Substitutions in a nanobody against a methyltransferase DNA-binding domain

The target is the methylated-DNA-[protein]-cysteine S-methyltransferase DNA binding domain-containing protein from Gammaproteobacteria.

Target sequence: MTDRTVFYQTLAGIPQGYYTSYGRLADLCGVHVRQVQAWLRTLPRDTELPWFRIINSQRKITEHPGAPRQYQRLAEEGLIPDDRGRFPLDRYWPTSAPAGQNIKETQVRS

Starting nanobody, numbered sequentially along the chain: QVQLQESGGGLVQAGGSLRLSCAASGTTVSDHNLGWYRQAPGKEREFVATILNTGIINYADSVKGRFTISRDNAKNTVYLQMNSLKPEDTAVYYCAVIILDIGSGGKLTTYWGQGTQVTVSS

Here is the predicted structure of the unmutated complex.
């Protein structure tokens, strides 16, 4: 199975009402985060893959032209950020992964 | 033709257990993401558990610690072991397989089974 196939399958596997980070997705796929970002940018405009479920390691949406749409898509799934723009920790996927690892780091991984 | 057939539903008292089976034909379960979903009367279908082709497993918060998803590749079957059942678990349970068409840039096709009823009496 190619690295891009693993990326597609993993992205498709993020359940509704959950989200993950670019870094965690990269770790799950065994690739560098820059590759995940590149693959997300090259998704077809009409893709059914849940691109909008990927946010930064601080559990916030990174400012970009699609951010308003991304907020809307997440809100339709019941995902509402707090007043600091952070999405709920209990919806950070996979939920079996230690969420504390990302909290201990001050680096931005996107 | 992809077909999914659920079985193992029924009536059980609260605190009891059931094991659901999803037998697949026309596809290989180890090649795709599969999951269990449920729909109670008057409610939207909700995610219960998924197993990705890579082996990553997900559970809804409401079932964590009580439900276990697994697959048997030799039998081309996915299971949902449901323990410590509650009346709130009463629903029709559906198996789904999500087939990714890489050649179309990631088009997804979801195939659903017919569902199996689970009723948990208080």
């Amino acid at each position: 199975m190619t690295d891009r196939t693993v990326f597609y399958q993993t992205l498709a596997g993020i359940p509704q009402g959950y989200y993950t980070s670019y870094g965690r997705l990269a770790d799950l796929c065994g690739v560098h985060v820059r590759q995940v970002q590149a693959w997300l940018r090259t998704l077809p405009r009409d893709t059914e893959l849940p691109w909008f479920r990927i946010i930064n390691s601080q559990r916030k949406i990174t400012e970009h032209p699609g951010a308003p749409r991304q907020y809307q898509r997440l809100a339709e799934e019941g995902l509402i950020p707090d007043d600091r723009g952070r999405f709920p920790l209990d919806r950070y996927w996979p939920t079996s992964a230690p969420a504390g690892q990302n909290i201990k780091e001050t680096q931005v991984r996107s | 033709q992809v077909q999914l057939q659920e079985s193992g539903g029924g009536l059980v008292q609260a605190g009891g257990s059931l094991r659901l089976s999803c037998a697949a034909s026309g596809t290989t379960v180890s090649d795709h993401n599969l999951g269990w979903y449920r729909q109670a009367p008057g409610k939207e279908r909700e995610f219960v558990a998924t197993i990705l082709n890579t082996g990553i497993i997900n559970y809804a918060d409401s079932v964590k610690g009580r439900f276990t998803i697994s697959r048997d590749n030799a039998k081309n079957t996915v299971y949902l072991q449901m323990n410590s059942l509650k009346p709130e678990d009463t629903a029709v349970y559906y198996c789904a397989v999500i087939i990714l068409d890489i050649g179309s840039g990631g088009k997804l096709t979801t195939y659903w089974g017919q569902g199996t009823q689970v009723t948990v009496s208080s």

All complexes here are computer models, and the binding outcomes drawn from them are predictions rather than measurements.

The first variant is N33F. In the starting design, N33 of CDR1 hydrogen-bonds to the backbone of target Q9. Predicted affinity decreases sharply, and the variant finds no convincing binding pose. Phenylalanine cannot make that hydrogen bond, and its ring may also be too large to sit so close to the target helix.

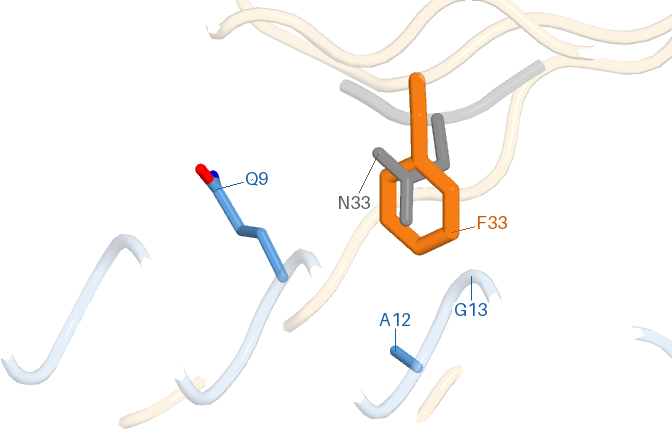
N33F near target Q9, A12 and G13, with the old side chain in gray, the new one in orange and target residues in blue. Here and below, any dashes link polar atoms that lie close in one sampled model; the discussion ignores those that don't recur across predictions.

N33D changes the same Q9-bonding asparagine while keeping its size and shape. This too is predicted to diminish binding greatly, with no reliable pose. Aspartate, like phenylalanine, lacks the amide NH2, so both results suggest that the target backbone needs a hydrogen-bond donor here. The starting design remains the parent.

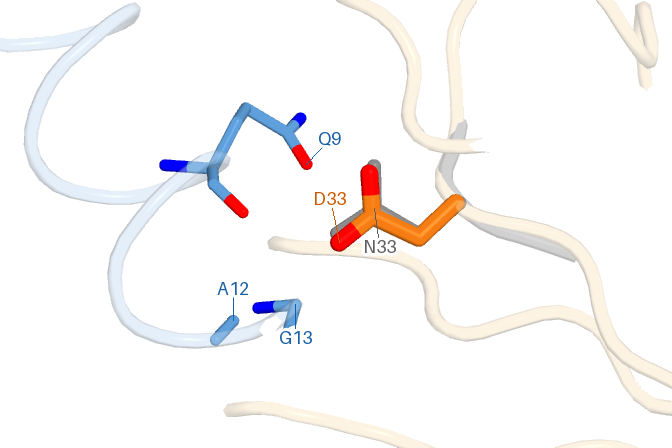
N33D, overlaid on the parent's pose, with target Q9, A12 and G13.

K107R alters a CDR3 lysine that only grazes target E48. Predicted affinity is essentially unchanged, so the lysine stays. The arginine brushes target D46 instead, and binder D31 gains a backbone hydrogen bond to target Q9. Exchanging one positive side chain for another probably matters little when the contact is so light.

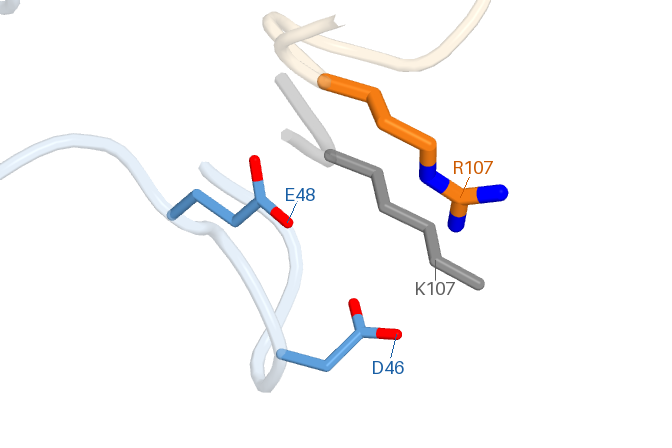
K107R beside target D46 and E48.

In CDR2, N58S shortens an asparagine that lies against target P15 and W93 and hydrogen-bonds to W93. The predicted effect is strongly positive, and this variant becomes the parent. Serine keeps both kinds of contact with W93 and trades P15 for P94, while binder L108 loses touch with target L49. The smaller side chain may let the W93 loop settle closer without giving up the hydrogen bond.

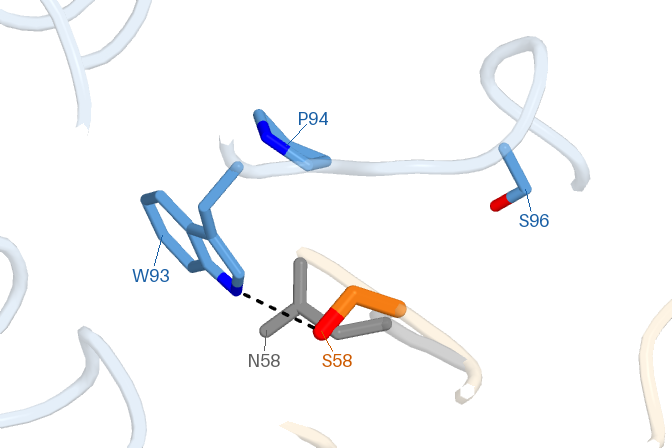
N58S with target W93, P94 and S96, the previous binder overlaid on the new pose.

I56D places a carboxylate where a CDR2 isoleucine rests on target L28 and W93. It underperforms badly in silico. The aspartate leaves both residues and forms a salt bridge with target K104, and binder I57 and Y59 pick up target I103. These new contacts apparently cannot make up for uncovering the hydrophobic L28 and W93 patch.

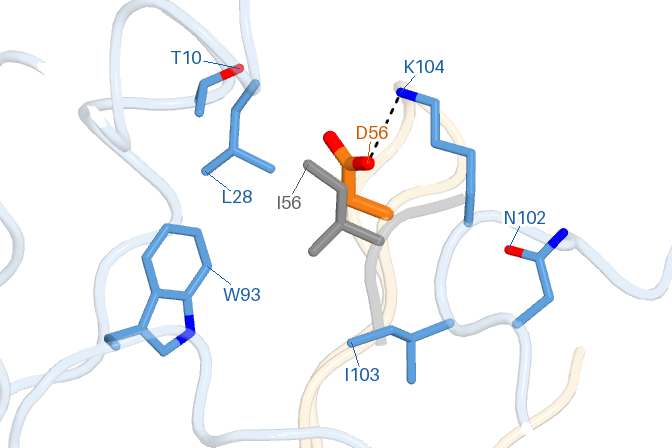
I56D with target L28, W93, I103 and K104.

S58K replaces the serine that now hydrogen-bonds to target W93 and sits against W93 and P94. Predicted affinity falls steeply, and no dependable pose emerges. Serine, asparagine and lysine rank in reverse order of length, which points to a tight space where a long, charged chain has nowhere to go.

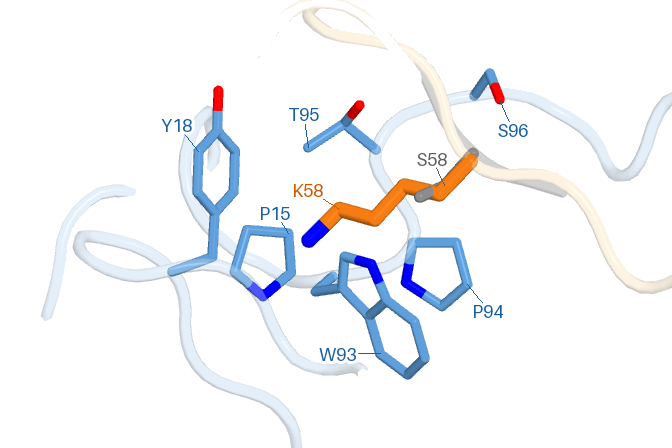
S58K, overlaid on the parent's pose, with target P15, Y18, W93 and P94.

L52N affects a CDR2 leucine lodged against target T10, G13 and W93. The predicted effect is strongly negative. The asparagine holds no lasting contact with the target. Since it is close to leucine in size, polarity is the likelier problem: glycine leaves an open spot on the helix next to the tryptophan, and a hydrocarbon side chain covers such a surface better than an amide does.

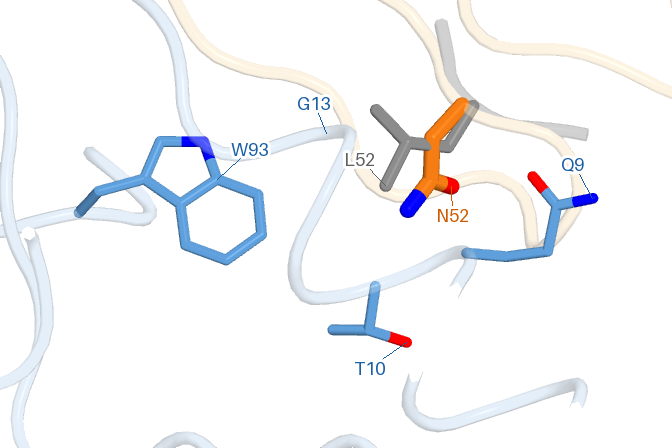
L52N with target Q9, T10, G13 and W93.

L108W enlarges a CDR3 leucine that touches target A12 and E48 and hydrogen-bonds to E48 through its backbone. Predicted affinity decreases. The tryptophan keeps all of these interactions and adds target L49 and P50, so the contacts do not explain the loss. Touching more of the target is no guarantee of a better fit.

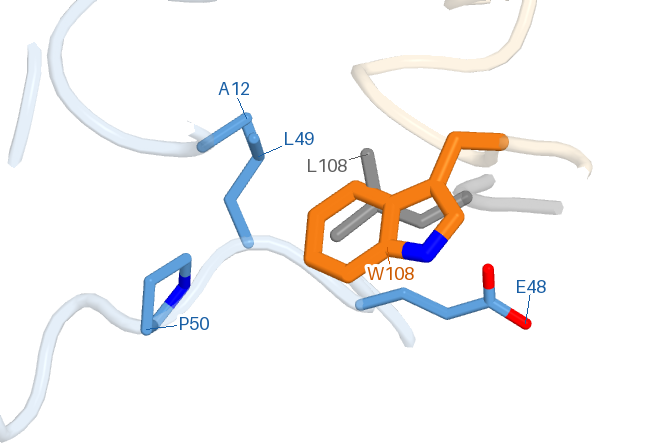
L108W with target A12, E48, L49 and P50.

L108G removes that side chain altogether, at the same site by target A12 and E48. This variant also underperforms the parent in silico. Glycine just skims E48 and the backbone hydrogen bond disappears, although binder L100 now reaches A12. The leucine probably contributes both by packing and by steadying the loop that presents its backbone to E48.

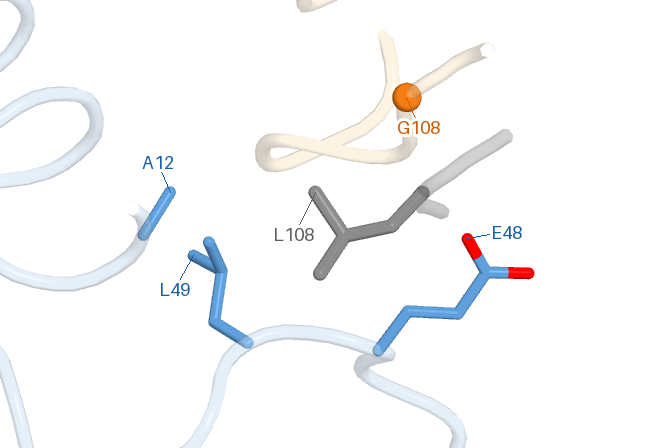
L108G with target A12, E48 and L49.

I56L swaps the isoleucine on target L28 and W93 for its isomer. The substitution is predicted to boost binding, and the parent now carries N58S+I56L. Leucine meets the same two residues, while binder I102 slips off target T5. The contacts alone do not account for the gain, but moving the branch one carbon outward may improve the fit while keeping the hydrophobic character that aspartate lacks.

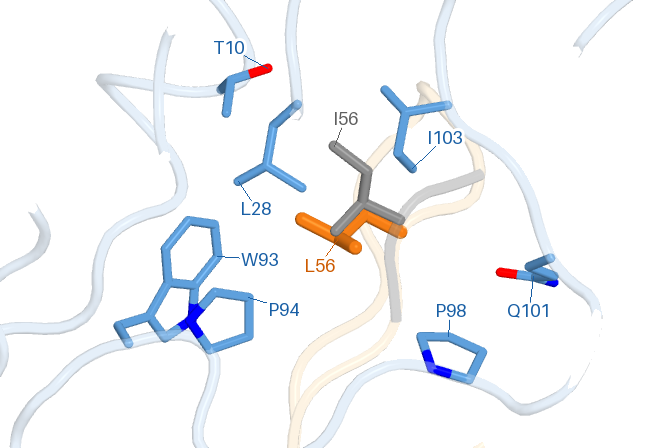
I56L with target T10, L28, W93 and P94.

L100T changes a CDR3 leucine that spans target Y8, Q9 and L49. Here the predicted effect is negative. Threonine retains only Y8, though binder I102 recovers target T5. The shorter, more polar side chain seems unable to bridge from the helix bearing Y8 and Q9 to the loop bearing L49.

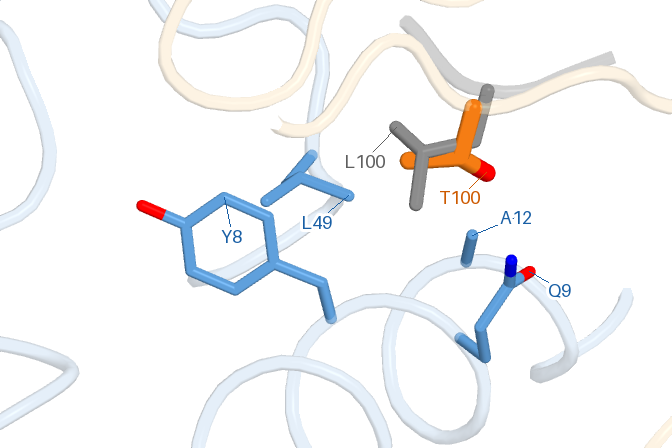
L100T with target Y8, Q9, A12 and L49.

L100F puts an aromatic ring into the same space among target Y8, Q9 and L49. Predicted affinity drops a long way. Phenylalanine reaches Y8 and L49 but not Q9. Further along CDR3, G105 loses its backbone hydrogen bond to target T47 and K107 comes away from target E48. The rigid ring may fit poorly enough to displace the rest of the loop.

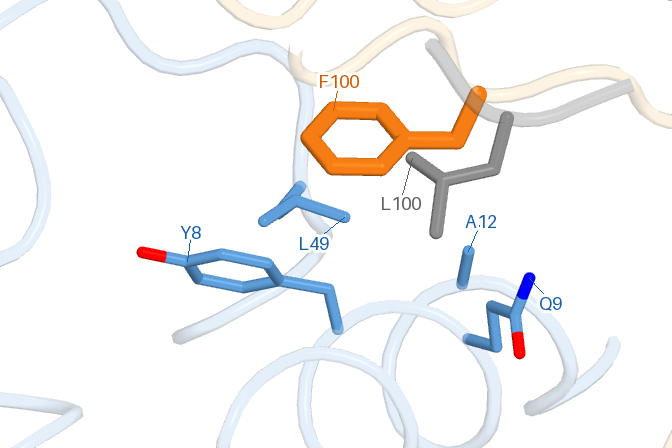
L100F with target Y8, Q9, A12 and L49.

I57W substitutes a CDR2 isoleucine that leans on target P98. In silico the variant performs on a par with the parent and is not carried forward. Tryptophan likewise rests on P98, and framework K64 gains a hydrogen bond to target S96. The position appears to have room for bulk but little to gain from it.

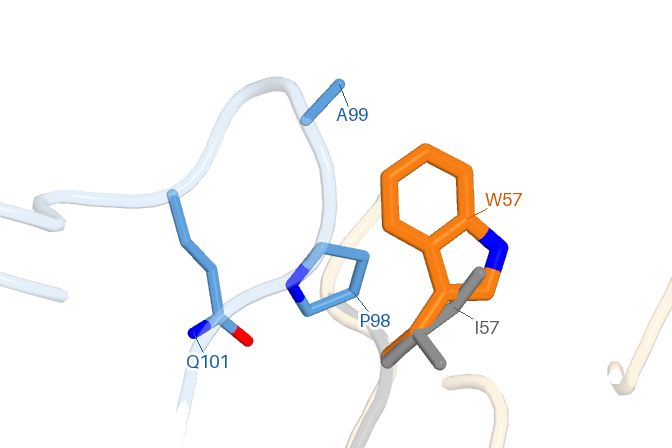
I57W with target P98, A99 and Q101.

K107R is next made on the N58S+I56L parent, in which the lysine lies properly against target E48. The predicted effect is neutral, and lysine is retained. Arginine makes the same contact, consistent with either long, positive side chain serving equally well beside the glutamate.

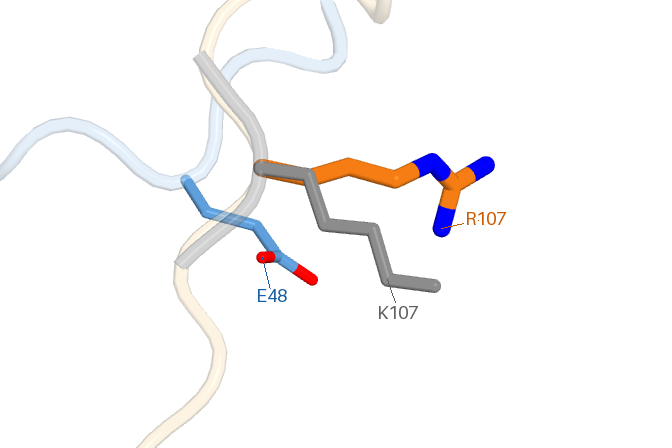
K107R beside target E48.

L100K brings a positive charge to the leucine's site against target Y8, Q9 and L49. It is predicted to diminish binding severely, and the model gives no trustworthy pose. Burying an ammonium group among these uncharged residues is probably costly. Together with threonine and phenylalanine, this suggests that the site selects for leucine's shape as well as its hydrophobicity.

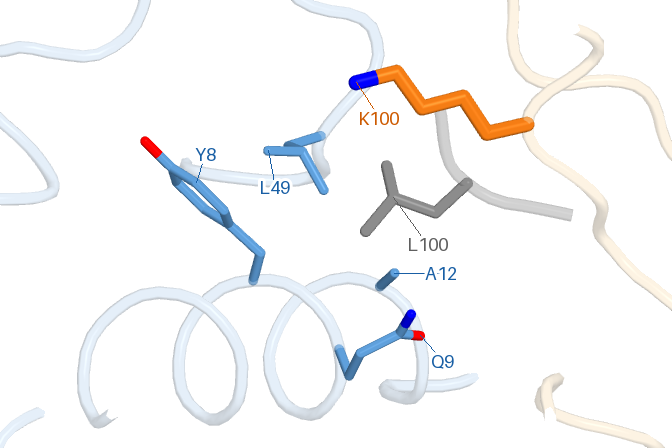
L100K, overlaid on the parent's pose, with target Y8, Q9, A12 and L49.

T54L alters a CDR2 threonine that makes only glancing contacts with target M1, V6, Q9, T10 and Q107. Predicted affinity decreases markedly. Leucine makes firmer contact with M1 and V6, so the contacts offer no clear cause. It may crowd a spot ringed by target residues, or the threonine may help to shape the CDR2 turn.

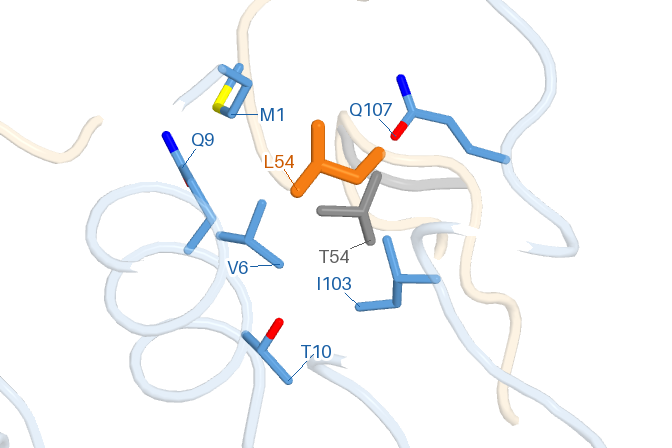
T54L with target M1, V6, Q9, T10 and Q107.

N53A trims the neighboring asparagine, which lies against target Q9. Predicted affinity increases, and the substitution joins N58S+I56L in the parent. Alanine still touches Q9, the binding pose shifts, and binder I102 regains target T5. The amide had no hydrogen bond to the target to lose, and removing it plausibly lets the nanobody sit more comfortably on the helix.

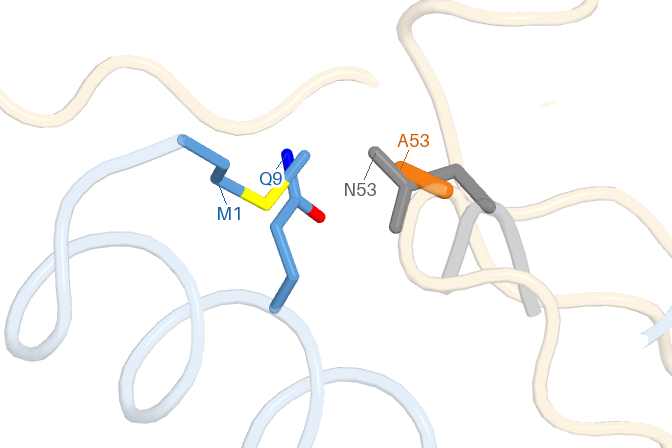
N53A with target M1 and Q9.

G55D adds a charged side chain at a CDR2 glycine that has no persistent contact with the target. Predicted binding stays about level, and the parent keeps its glycine. The aspartate does not engage the target either, so it presumably faces solvent.

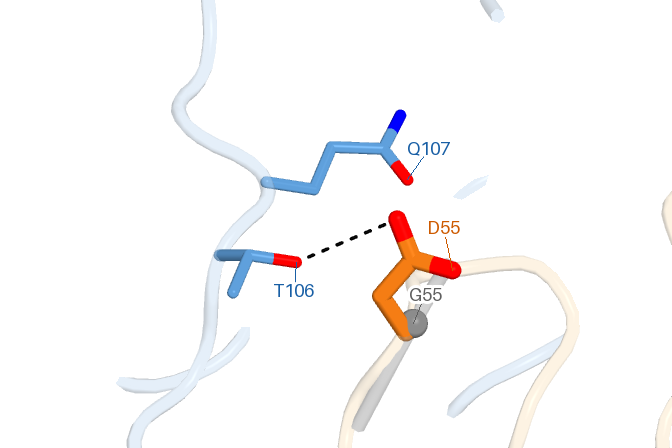
G55D with target T106 and Q107.

L108H replaces the leucine that, in this parent, rests on target E48 and makes a backbone hydrogen bond to it. The variant underperforms in silico. Histidine preserves both interactions, while binder L100 gains target A12 and framework D61 stops packing against target T95. The cause is not evident from the local contacts, but leucine is now predicted to do better than both ring-bearing replacements and glycine.

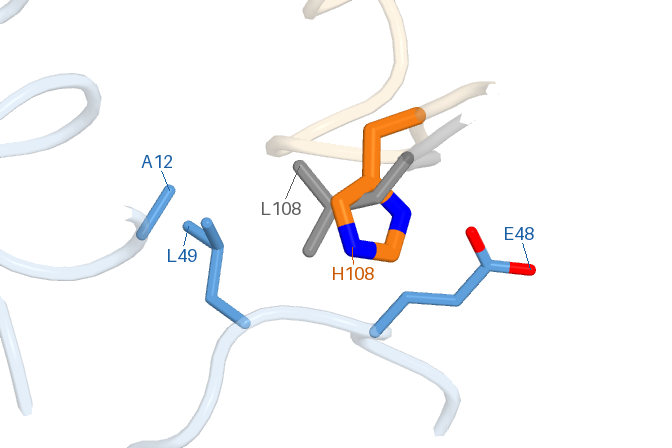
L108H with target A12, E48 and L49.

The best design overall is N53A+I56L+N58S, with all of its substitutions in CDR2. It far outperforms the starting nanobody in silico, and its interface is modeled with confidence.

Final sequence: QVQLQESGGGLVQAGGSLRLSCAASGTTVSDHNLGWYRQAPGKEREFVATILATGLISYADSVKGRFTISRDNAKNTVYLQMNSLKPEDTAVYYCAVIILDIGSGGKLTTYWGQGTQVTVSS

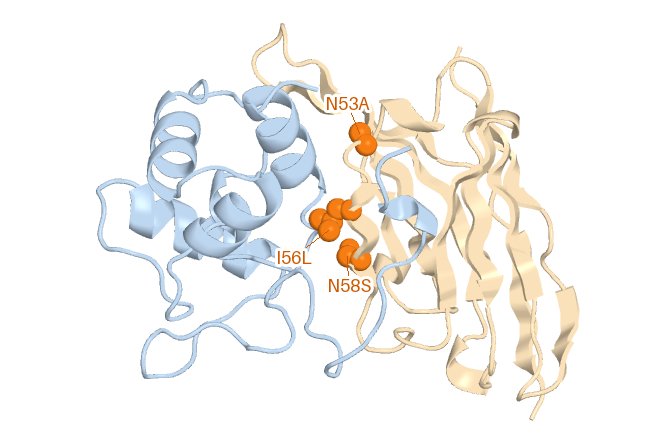
The final complex, with the target in pale blue, the nanobody in pale orange and the side chains that differ from the start as orange spheres.

The predictions favor a binder that covers the target's N-terminal helix and the loops around W93 and E48 with compact, well-fitted side chains. Around target W93, they favor leucine at binder positions 52 and 56, reaching G13 and L28 respectively, and a small hydrogen-bonding serine at 58. Along the helix, position 33 does best with asparagine, likely as a donor to the Q9 backbone, 53 with a small alanine against Q9, and 54 with threonine by V6. In CDR3, leucine is preferred at 100, bridging target Y8, Q9 and L49, and at 108, where the backbone bonds to target E48.

Other modeled contacts are untested by substitution: binder F47 on target P15 and Y18, I102 on T5 and Y8, the G105 backbone bonded to T47, and Y59, D61 and K64 along the T95 to A97 stretch. Binder positions 55, 57 and 107 tolerate the replacements tried, with no predicted gain.

The predictions argue against charge at binder positions 33, 56, 58 and 100, a polar residue at 52, extra bulk at 33, 54, 58, 100 and 108, and shrinking the leucines at 100 and 108. On this target, an added contact or even a new salt bridge appears to be worth less than a close fit at the sites already engaged.